Biochemist: What surface does this antibody Fv cover on its target, a copper chaperone from Desulfovibrio? Here are the starting sequences, numbered sequentially along each chain.

Target: MKKLNVTGMHCGRCKAAVEEAAGKVPGVRSPVADPAAGLLSYEESAPVDREELKKAIQDTGFDVE

Antibody: VH: QVQLVQSGAEVKKPGASVKVSCKAFGYTFTDSKIHWVRQAPGQGLEWVGWIAPKNGNTNYAQKFQGRVTMTRDTSISTAYMELSRLRSDDTAVYYCARKNKYNLALDIWGQGTMVTVSS VL: DIQMTQSPSSVSASVGDRVTIACRASESIYVLLNWYQQRPGKAPQLLIYAADFLESGVPSRFSGSGSGTDFTLTINSLQPEDFATYYCQQAYRRSPTFGGGTKLEIK

The predicted pose of the binder on its target:
């Protein structure tokens, strides 16, 4: 289980947008955003390029730490 | 109280540059992006770009790429927008606005800076 | 860029009327849509974020609804101070975009 810090999720409806963006990245499986913790958790079905994942989320209005 | 205070009106000739300042009060300046939005007389709102004060990262609207530079000075909680090679259709009120990191809205706006470009 | 289309571009209404303003996104933005009010000569002010949450201090006669691509702002029992231009703005992408605005004029 890998984790990434994501800010800007204020409620459960915002988490779907983050999860959808993360799920487009090759190798990312089961992305789950936790707005209260400010975290994205995911599994790897193949090695994930962490910078590609950050960029995919940064292409939204959310921030990655 | 939370507010953004901008520099005063500017009158410029075509081809010149203008630099508008936006000073933040009442919150931690580095916690939130500062967006710049302009409005030509009688027209709607047009996004120019944002700066992340924490690291200086920027994102510019394609229309302004190559002509706009956004900077900040964290020691005085101030963001800047410089627009170069001005032309008459750059005449507008330029606003800075804070992006609230929790709800992603522009929740605090500066009073606006009128920039007039005329020959 | 996500295109935001507002309709109508202007509307005339009387005090006490109910007014509805539409905003359509060119692709899904989930609920990440904000509404702003701009009174003549003033900076915009946030009214609604995340489609239907009222910003603190905004009167309850304002409401928002929608998700995906279709959104509405409703003003119940229009007051004289509501004479303004209203803008929607998508917050889904790192480069936000605004609708063209709806000018609300009091008859």
């Amino acid at each position: 289980m890998k984790k990434l810090n994501v800010t800007g999720m204020h409620c459960g409806r915002c988490k779907a947008a983050v999860e959808e963006a993360a799920g487009k990245v090759p190798g990312v499986r089961s992305p789950v955003a936790d707005p209260a913790a400010g975290l994205l958790s995911y599994e790897e079905s193949a090695p994930v390029d962490r910078e590609e994942l950050k960029k995919a989320i940064q292409d939204t209005g959310f921030d990655v730490e | 109280q939370v507010q953004l205070v901008q520099s005063g009106a500017e009158v410029k000739k075509p081809g010149a540059s203008v630099k508008v300042s936006c000073k933040a009060f009442g919150y931690t300046f580095t916690d939130s992006k500062i967006h710049w939005v302009r409005q030509a007389p009688g027209q709607g709102l047009e996004w120019v770009g944002w700066i992340a004060p924490k690291n200086g990262n920027t994102n510019y609207a394609q229309k302004f790429q190559g002509r706009v530079t956004m900077t900040r000075d964290t020691s005085i909680s101030t963001a800047y927008m410089e627009l170069s090679r001005l032309r008459s259709d750059d005449t507008a009120v330029y606003y800075c606005a804070r992006k609230n990191k929790y709800n992603l809205a522009l929740d605090i706006w500066g009073q606006g800076t009128m920039v007039t470009v005329s020959s | 860029d996500i295109q935001m289309t507002q309709s109508p571009s202007s509307v005339s209404a009387s005090v006490g009327d109910r007014v509805t303003i539409a905003c359509r996104a060119s692709e899904s933005i989930y609920v990440l849509l904000n509404w702003y009010q701009q009174r003549p000569g003033k900076a915009p002010q946030l009214l609604i974020y995340a489609a239907d949450f009222l910003e603190s201090g905004v009167p309850s006669r304002f409401s928002g609804s929608g998700s995906g691509t279709d959104f509405t702002l409703t003003i119940n029992s229009l007051q004289p101070e509501d004479f303004a231009t209203y803008y929607c703005q998508q917050a889904y992408r790192r480069s936000p975009t605004f609708g063209g605005g709806t000018k609300l004029e009091i008859k």

Structural biologist: It covers the target's Thr7 to His10 loop, a helix face from Arg13 to Glu20, and a helix end and loop from Gln58 to Asp63. Every structure here is computed, and every effect on binding reflects a calculated interface score rather than a measurement.

Biochemist: Each round is compared with the baseline, the best design so far. What does light Tyr49 to Leu do?

Structural biologist: Predicted binding is much stronger, and Leu49 joins the baseline. Both side chains at this framework position rest against target His10. With leucine, heavy Asn103 also reaches His10 and the light Ala50 backbone hydrogen-bonds to target Arg13, so the smaller residue may let its neighbors settle closer.

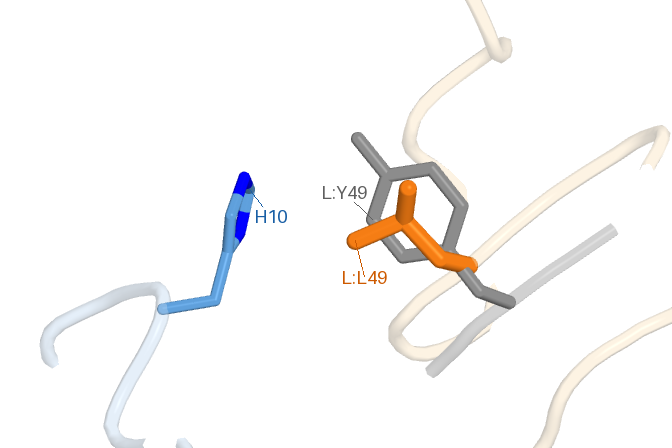
Light Tyr49 (gray) to Leu (orange), with target His10 in blue. These views use one predicted model apiece and draw its polar contacts as dashes; a bond that most other predictions lack is treated as absent in the text.

Biochemist: And heavy Leu104 to Asn with light Arg94 to Lys?

Structural biologist: That pair is predicted to bind far worse, with no reliable placement on the target. Leu104 had covered target Gly8, Gly61 and Phe62, while Arg94 paired backbones with target Asp59. A polar amide may suit the leucine's nonpolar patch poorly, but either mutation could be responsible.

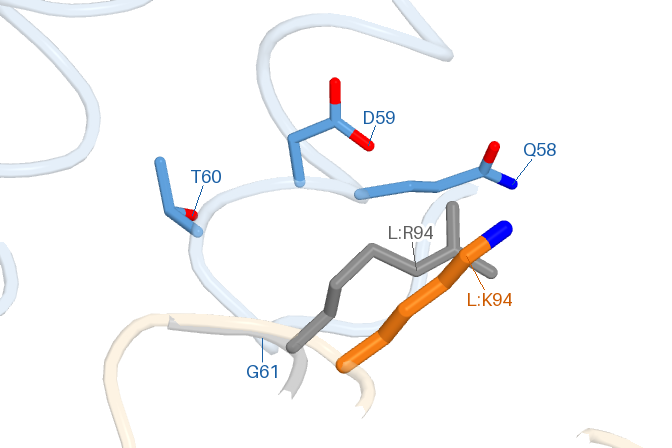
Light Arg94 to Lys, with target Gln58 through Gly61.

Biochemist: What about light Phe53 to Trp?

Structural biologist: It is inferior by the score. Either ring lies against target His10, so the contacts don't explain the loss.

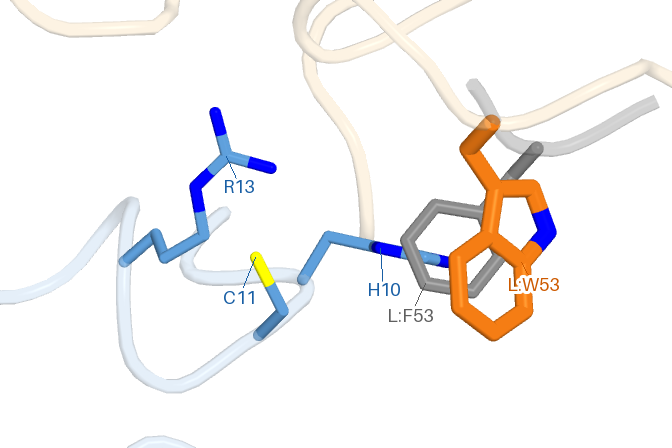
Light Phe53 to Trp, with target His10, Cys11 and Arg13.

Biochemist: Light Leu32 to Trp?

Structural biologist: Predicted binding is much weaker, and the complex becomes uncertain. Leucine fits against target Cys14 and Phe62, where an indole is probably too bulky.

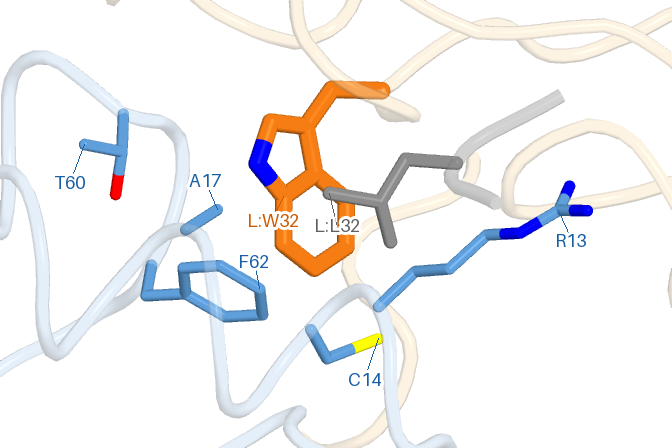
Light Leu32 to Trp, with target Cys14, Ala17 and Phe62.

Biochemist: How do light Val31 to Asp and light Arg93 to Tyr fare?

Structural biologist: They are computed to be highly unfavorable, leaving no trustworthy structure. Val31 had leaned on target Arg13, and Arg93 only grazed target Asp59 through Gly61. An acid near arginine sounds attractive, so the old contacts offer no clear explanation.

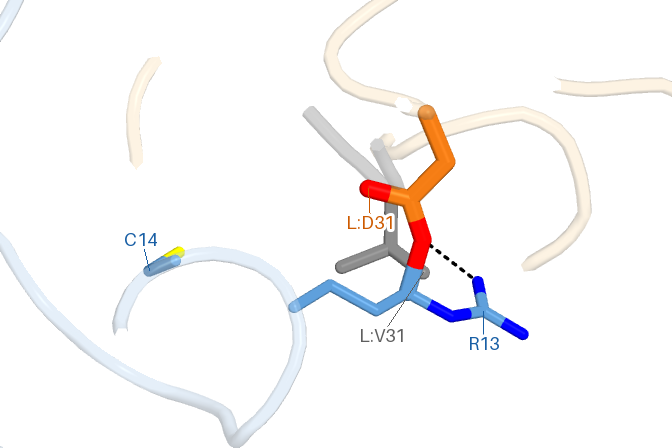
Light Val31 to Asp, with target Arg13 and Cys14.

Biochemist: Heavy Lys101 to Arg with light Tyr92 to Met?

Structural biologist: This design is predicted to bind better, and both mutations carry forward. Lys101 only brushed target Thr7 and Gly8, whereas Arg101 makes a backbone hydrogen bond with Gly8 and a salt bridge with target Glu65. Met92 keeps tyrosine's packing on target Ala17 and its backbone bond to Gly61. This round alone can't divide the credit.

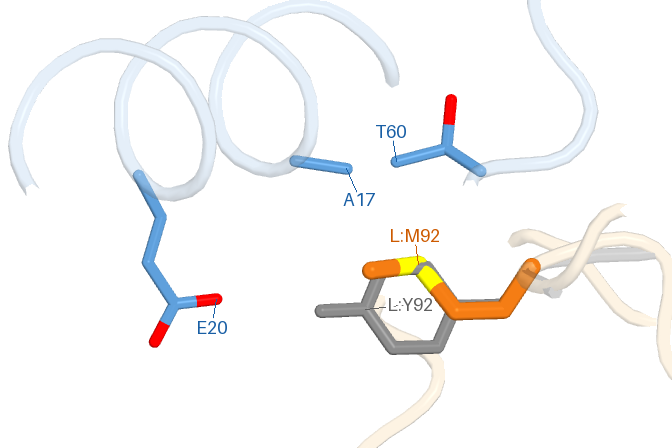
Light Tyr92 to Met, with target Ala17, Glu20 and Thr60.

Biochemist: What happens with heavy Arg101 to Ile and light Leu32 to Phe?

Structural biologist: The result is far inferior by the score, and its docking is unresolved. Isoleucine cannot form the salt bridge to target Glu65, and phenylalanine may crowd target Cys14 and Phe62.

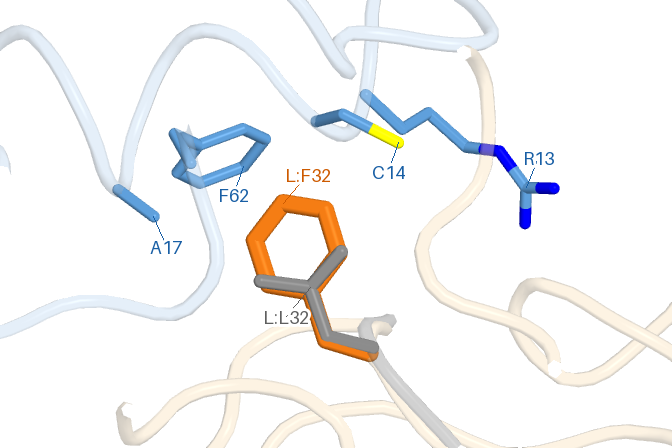
Light Leu32 to Phe, laid onto the baseline pose, with target Cys14, Ala17 and Phe62.

Biochemist: Light Phe53 to His and light Arg93 to Asp?

Structural biologist: Predicted binding is far weaker, with no dependable pose. Phe53 had packed against target His10 and Cys11, which a more polar ring may do less well. Asp93 might also repel nearby target Asp59.

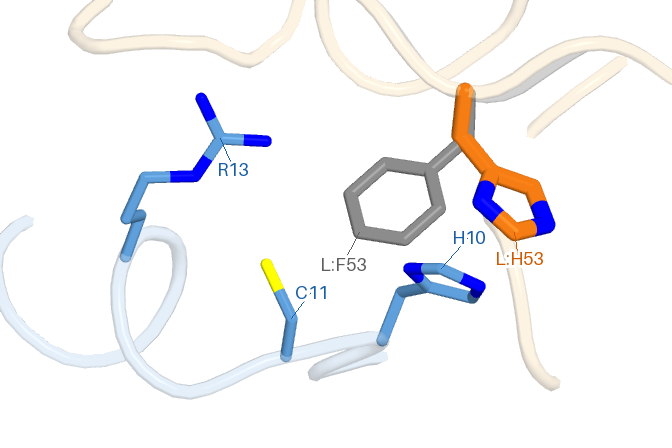
Light Phe53 to His, laid onto the baseline pose, with target His10, Cys11 and Arg13.

Biochemist: Suppose heavy Leu104 to Asn comes with light Arg94 to Asn.

Structural biologist: That is computed to be very unfavorable, and the new contacts can't be trusted. Arg94 had hydrogen-bonded to the target backbone from Gln58 to Thr60. Both pairs containing Asn104 fare badly, hinting that the lost leucine packing matters.

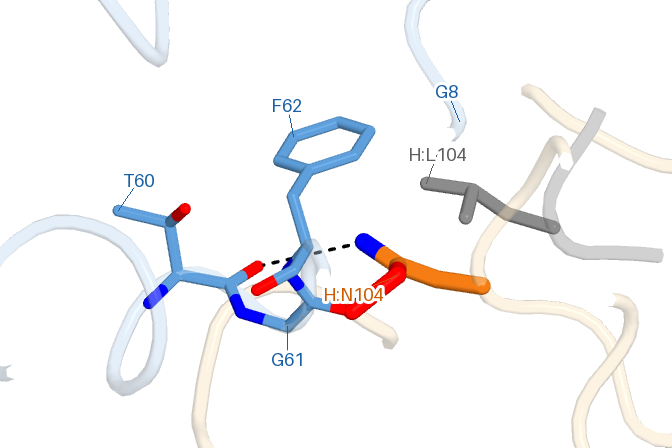
Heavy Leu104 to Asn, with target Gly8, Gly61 and Phe62.

Biochemist: And heavy Leu104 to His by itself?

Structural biologist: It is predicted to bind far worse and finds no convincing orientation, so changing this position alone is enough. Target Gly8, Gly61 and Phe62 offer bare backbone and an aromatic ring, which seem to suit an aliphatic side chain better than a polar one.

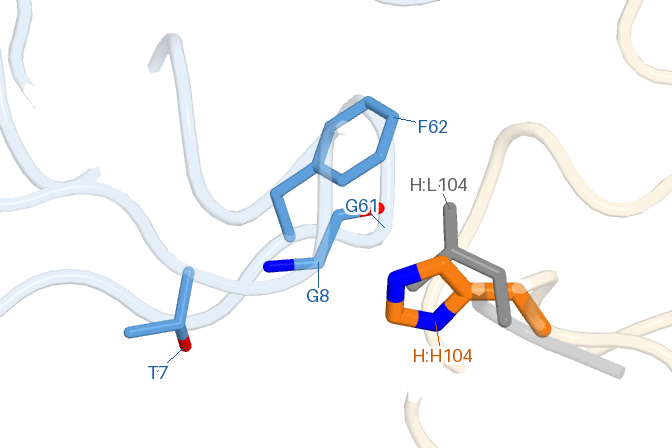
Heavy Leu104 to His, with target Thr7, Gly8, Gly61 and Phe62.

Biochemist: Light Leu49 to His plus light Ala91 to Gln?

Structural biologist: By the score, that is far inferior, and the arrangement is unclear. Histidine puts a ring back beside target His10, and glutamine needs more room than the alanine that just skimmed target Gly61. Either might prevent a close approach.

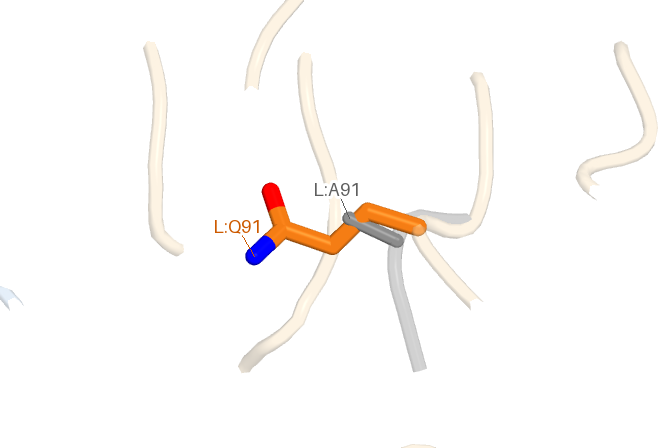
Light Ala91 to Gln, laid onto the baseline pose, with no target residue near enough to draw.

Biochemist: What of light Leu32 to Ile with light Phe53 to Asn?

Structural biologist: Predicted binding is much weaker, without a credible complex. Isoleucine branches nearer the backbone, perhaps altering the fit at target Cys14 and Phe62, while asparagine removes the ring that covered target His10 and Cys11.

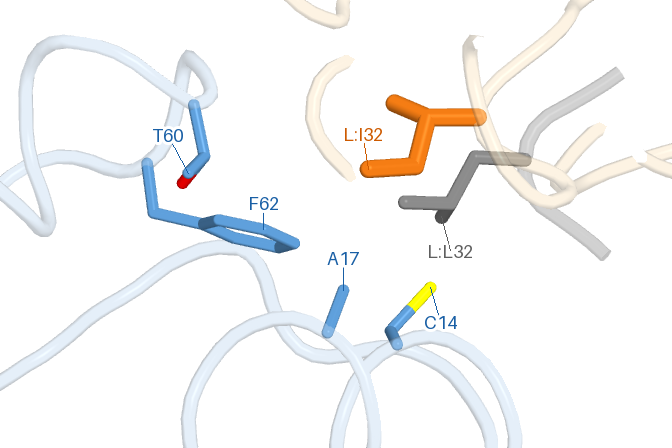
Light Leu32 to Ile, with target Cys14, Ala17 and Phe62.

Biochemist: Heavy Lys33 to Val and heavy Leu104 to Asp?

Structural biologist: Together they are computed to be strongly unfavorable, and the placement is unreliable. Valine cannot replace lysine's salt bridge to target Asp63, and burying aspartate against target Phe62 would probably be costly.

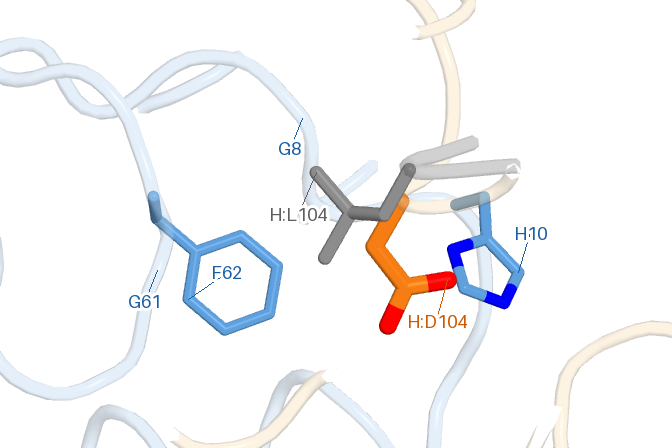
Heavy Leu104 to Asp, with target Gly8, His10, Gly61 and Phe62.

Biochemist: How about heavy Arg101 to Lys?

Structural biologist: Predicted binding is essentially unchanged, and the baseline keeps arginine. Lysine retains the backbone bond to target Gly8 but loses the Glu65 salt bridge. That bridge therefore seems to add little, which points to light Met92 as the likelier source of the earlier paired gain.

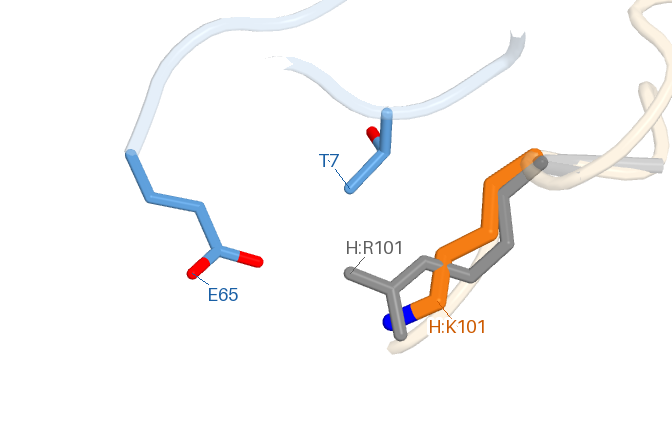
Heavy Arg101 to Lys, with target Thr7 and Glu65.

Biochemist: Light Tyr30 to Met?

Structural biologist: It is predicted to bind worse. Methionine still lies across target Ala16, Ala17 and Glu20, but lacks tyrosine's hydrogen bond to Glu20, a plausible reason for the drop.

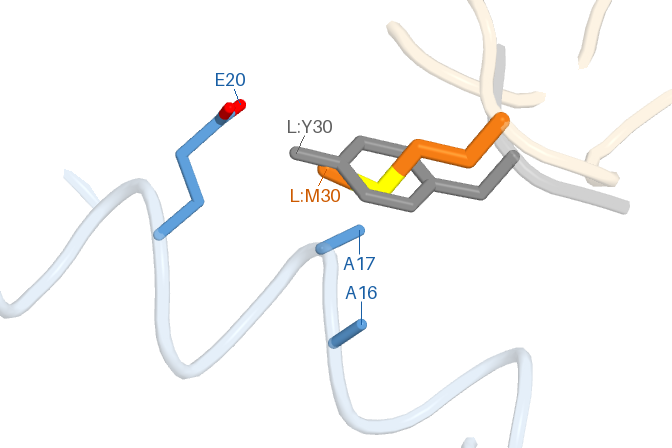
Light Tyr30 to Met, with target Ala16, Ala17 and Glu20.

Biochemist: And light Leu32 to Trp with light Met92 to Phe?

Structural biologist: The pair is far inferior by the score, with no well-defined pose. Trp32 was already damaging alone, presumably by crowding target Cys14 and Phe62, so we learn little about replacing the methionine on target Ala17.

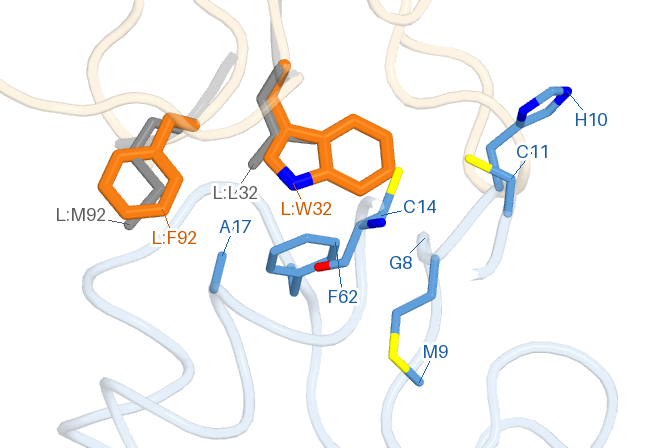
Light Leu32 to Trp and Met92 to Phe, laid onto the baseline pose, with target residues including Cys14, Ala17 and Phe62.

Biochemist: Heavy Lys33 to Asp with light Phe53 to Leu?

Structural biologist: Predicted binding is far weaker, and the geometry is in doubt. Reversing the charge opposite target Asp63 could turn attraction into repulsion, and leucine may cover target His10 and Cys11 less well than a ring.

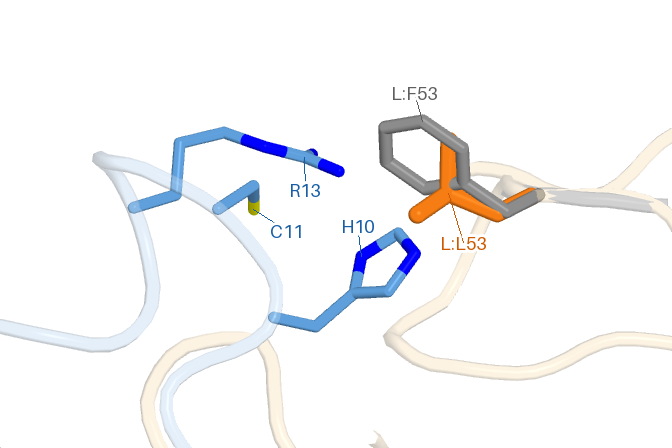
Light Phe53 to Leu, laid onto the baseline pose, with target His10, Cys11 and Arg13.

Biochemist: What about light Tyr30 to His with light Arg94 to Asn?

Structural biologist: This combination is superior by the score and becomes the baseline. His30 keeps the packing on the target helix and, unlike methionine, the Glu20 hydrogen bond. Asn94 preserves the bonds to the target backbone from Gln58 to Thr60. These unchanged contacts don't explain the gain or assign it to either mutation. Still, Asn94 is tolerated here, further implicating heavy Asn104 in their earlier pairing.

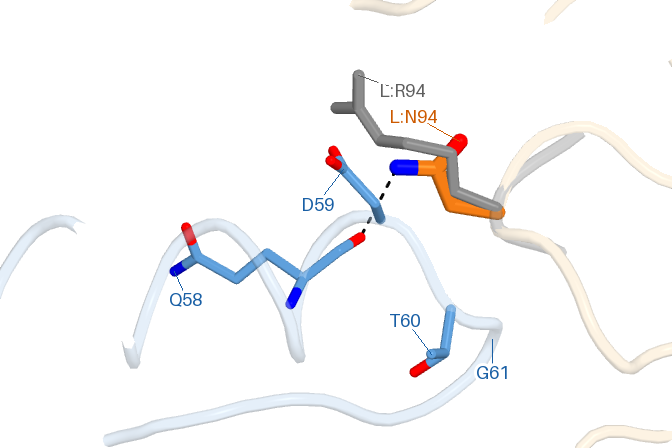
Light Arg94 to Asn, with target Gln58 through Gly61.

Biochemist: Which design ranks highest overall?

Structural biologist: That one, and it is predicted to bind far better than the start, with a confidently modelled interface. It carries heavy Arg101 and light His30, Leu49, Met92 and Asn94.

Its sequence is: VH: QVQLVQSGAEVKKPGASVKVSCKAFGYTFTDSKIHWVRQAPGQGLEWVGWIAPKNGNTNYAQKFQGRVTMTRDTSISTAYMELSRLRSDDTAVYYCARKNRYNLALDIWGQGTMVTVSS VL: DIQMTQSPSSVSASVGDRVTIACRASESIHVLLNWYQQRPGKAPQLLILAADFLESGVPSRFSGSGSGTDFTLTINSLQPEDFATYYCQQAMRNSPTFGGGTKLEIK

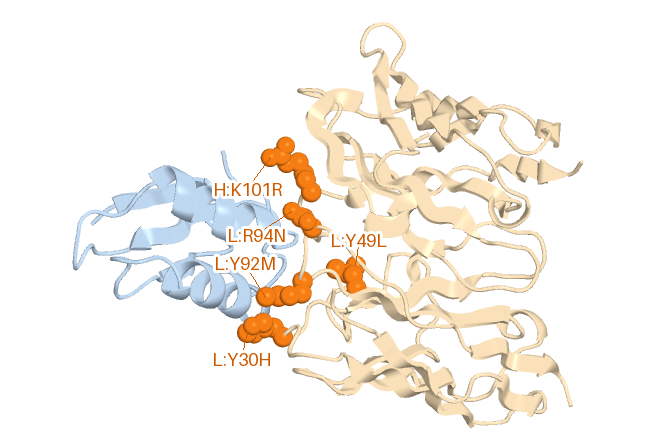
The whole final complex, with the target pale blue, the antibody pale orange and side chains that differ from the start as orange spheres.

Biochemist: So what does this target want from a binder?

Structural biologist: The predictions favor leucines at heavy 104 and light 32, both against target Phe62. Around target His10 they prefer leucine to tyrosine at light 49, and phenylalanine at light 53. Along the helix, they favor methionine at light 92 and a ring at light 30 that can hydrogen-bond to target Glu20.

The best design also keeps salt bridges from heavy Lys33 to target Asp63 and from light Asp52 to target Arg13, though neither is tested alone. Heavy 101 and light 94 hydrogen-bond largely through their backbones and accept more than one side chain.

The predictions argue against polar residues at heavy 104, large rings at light 32 and losing the hydrogen bond at light 30. Less certainly, they also discourage removing the positive charge at heavy 33.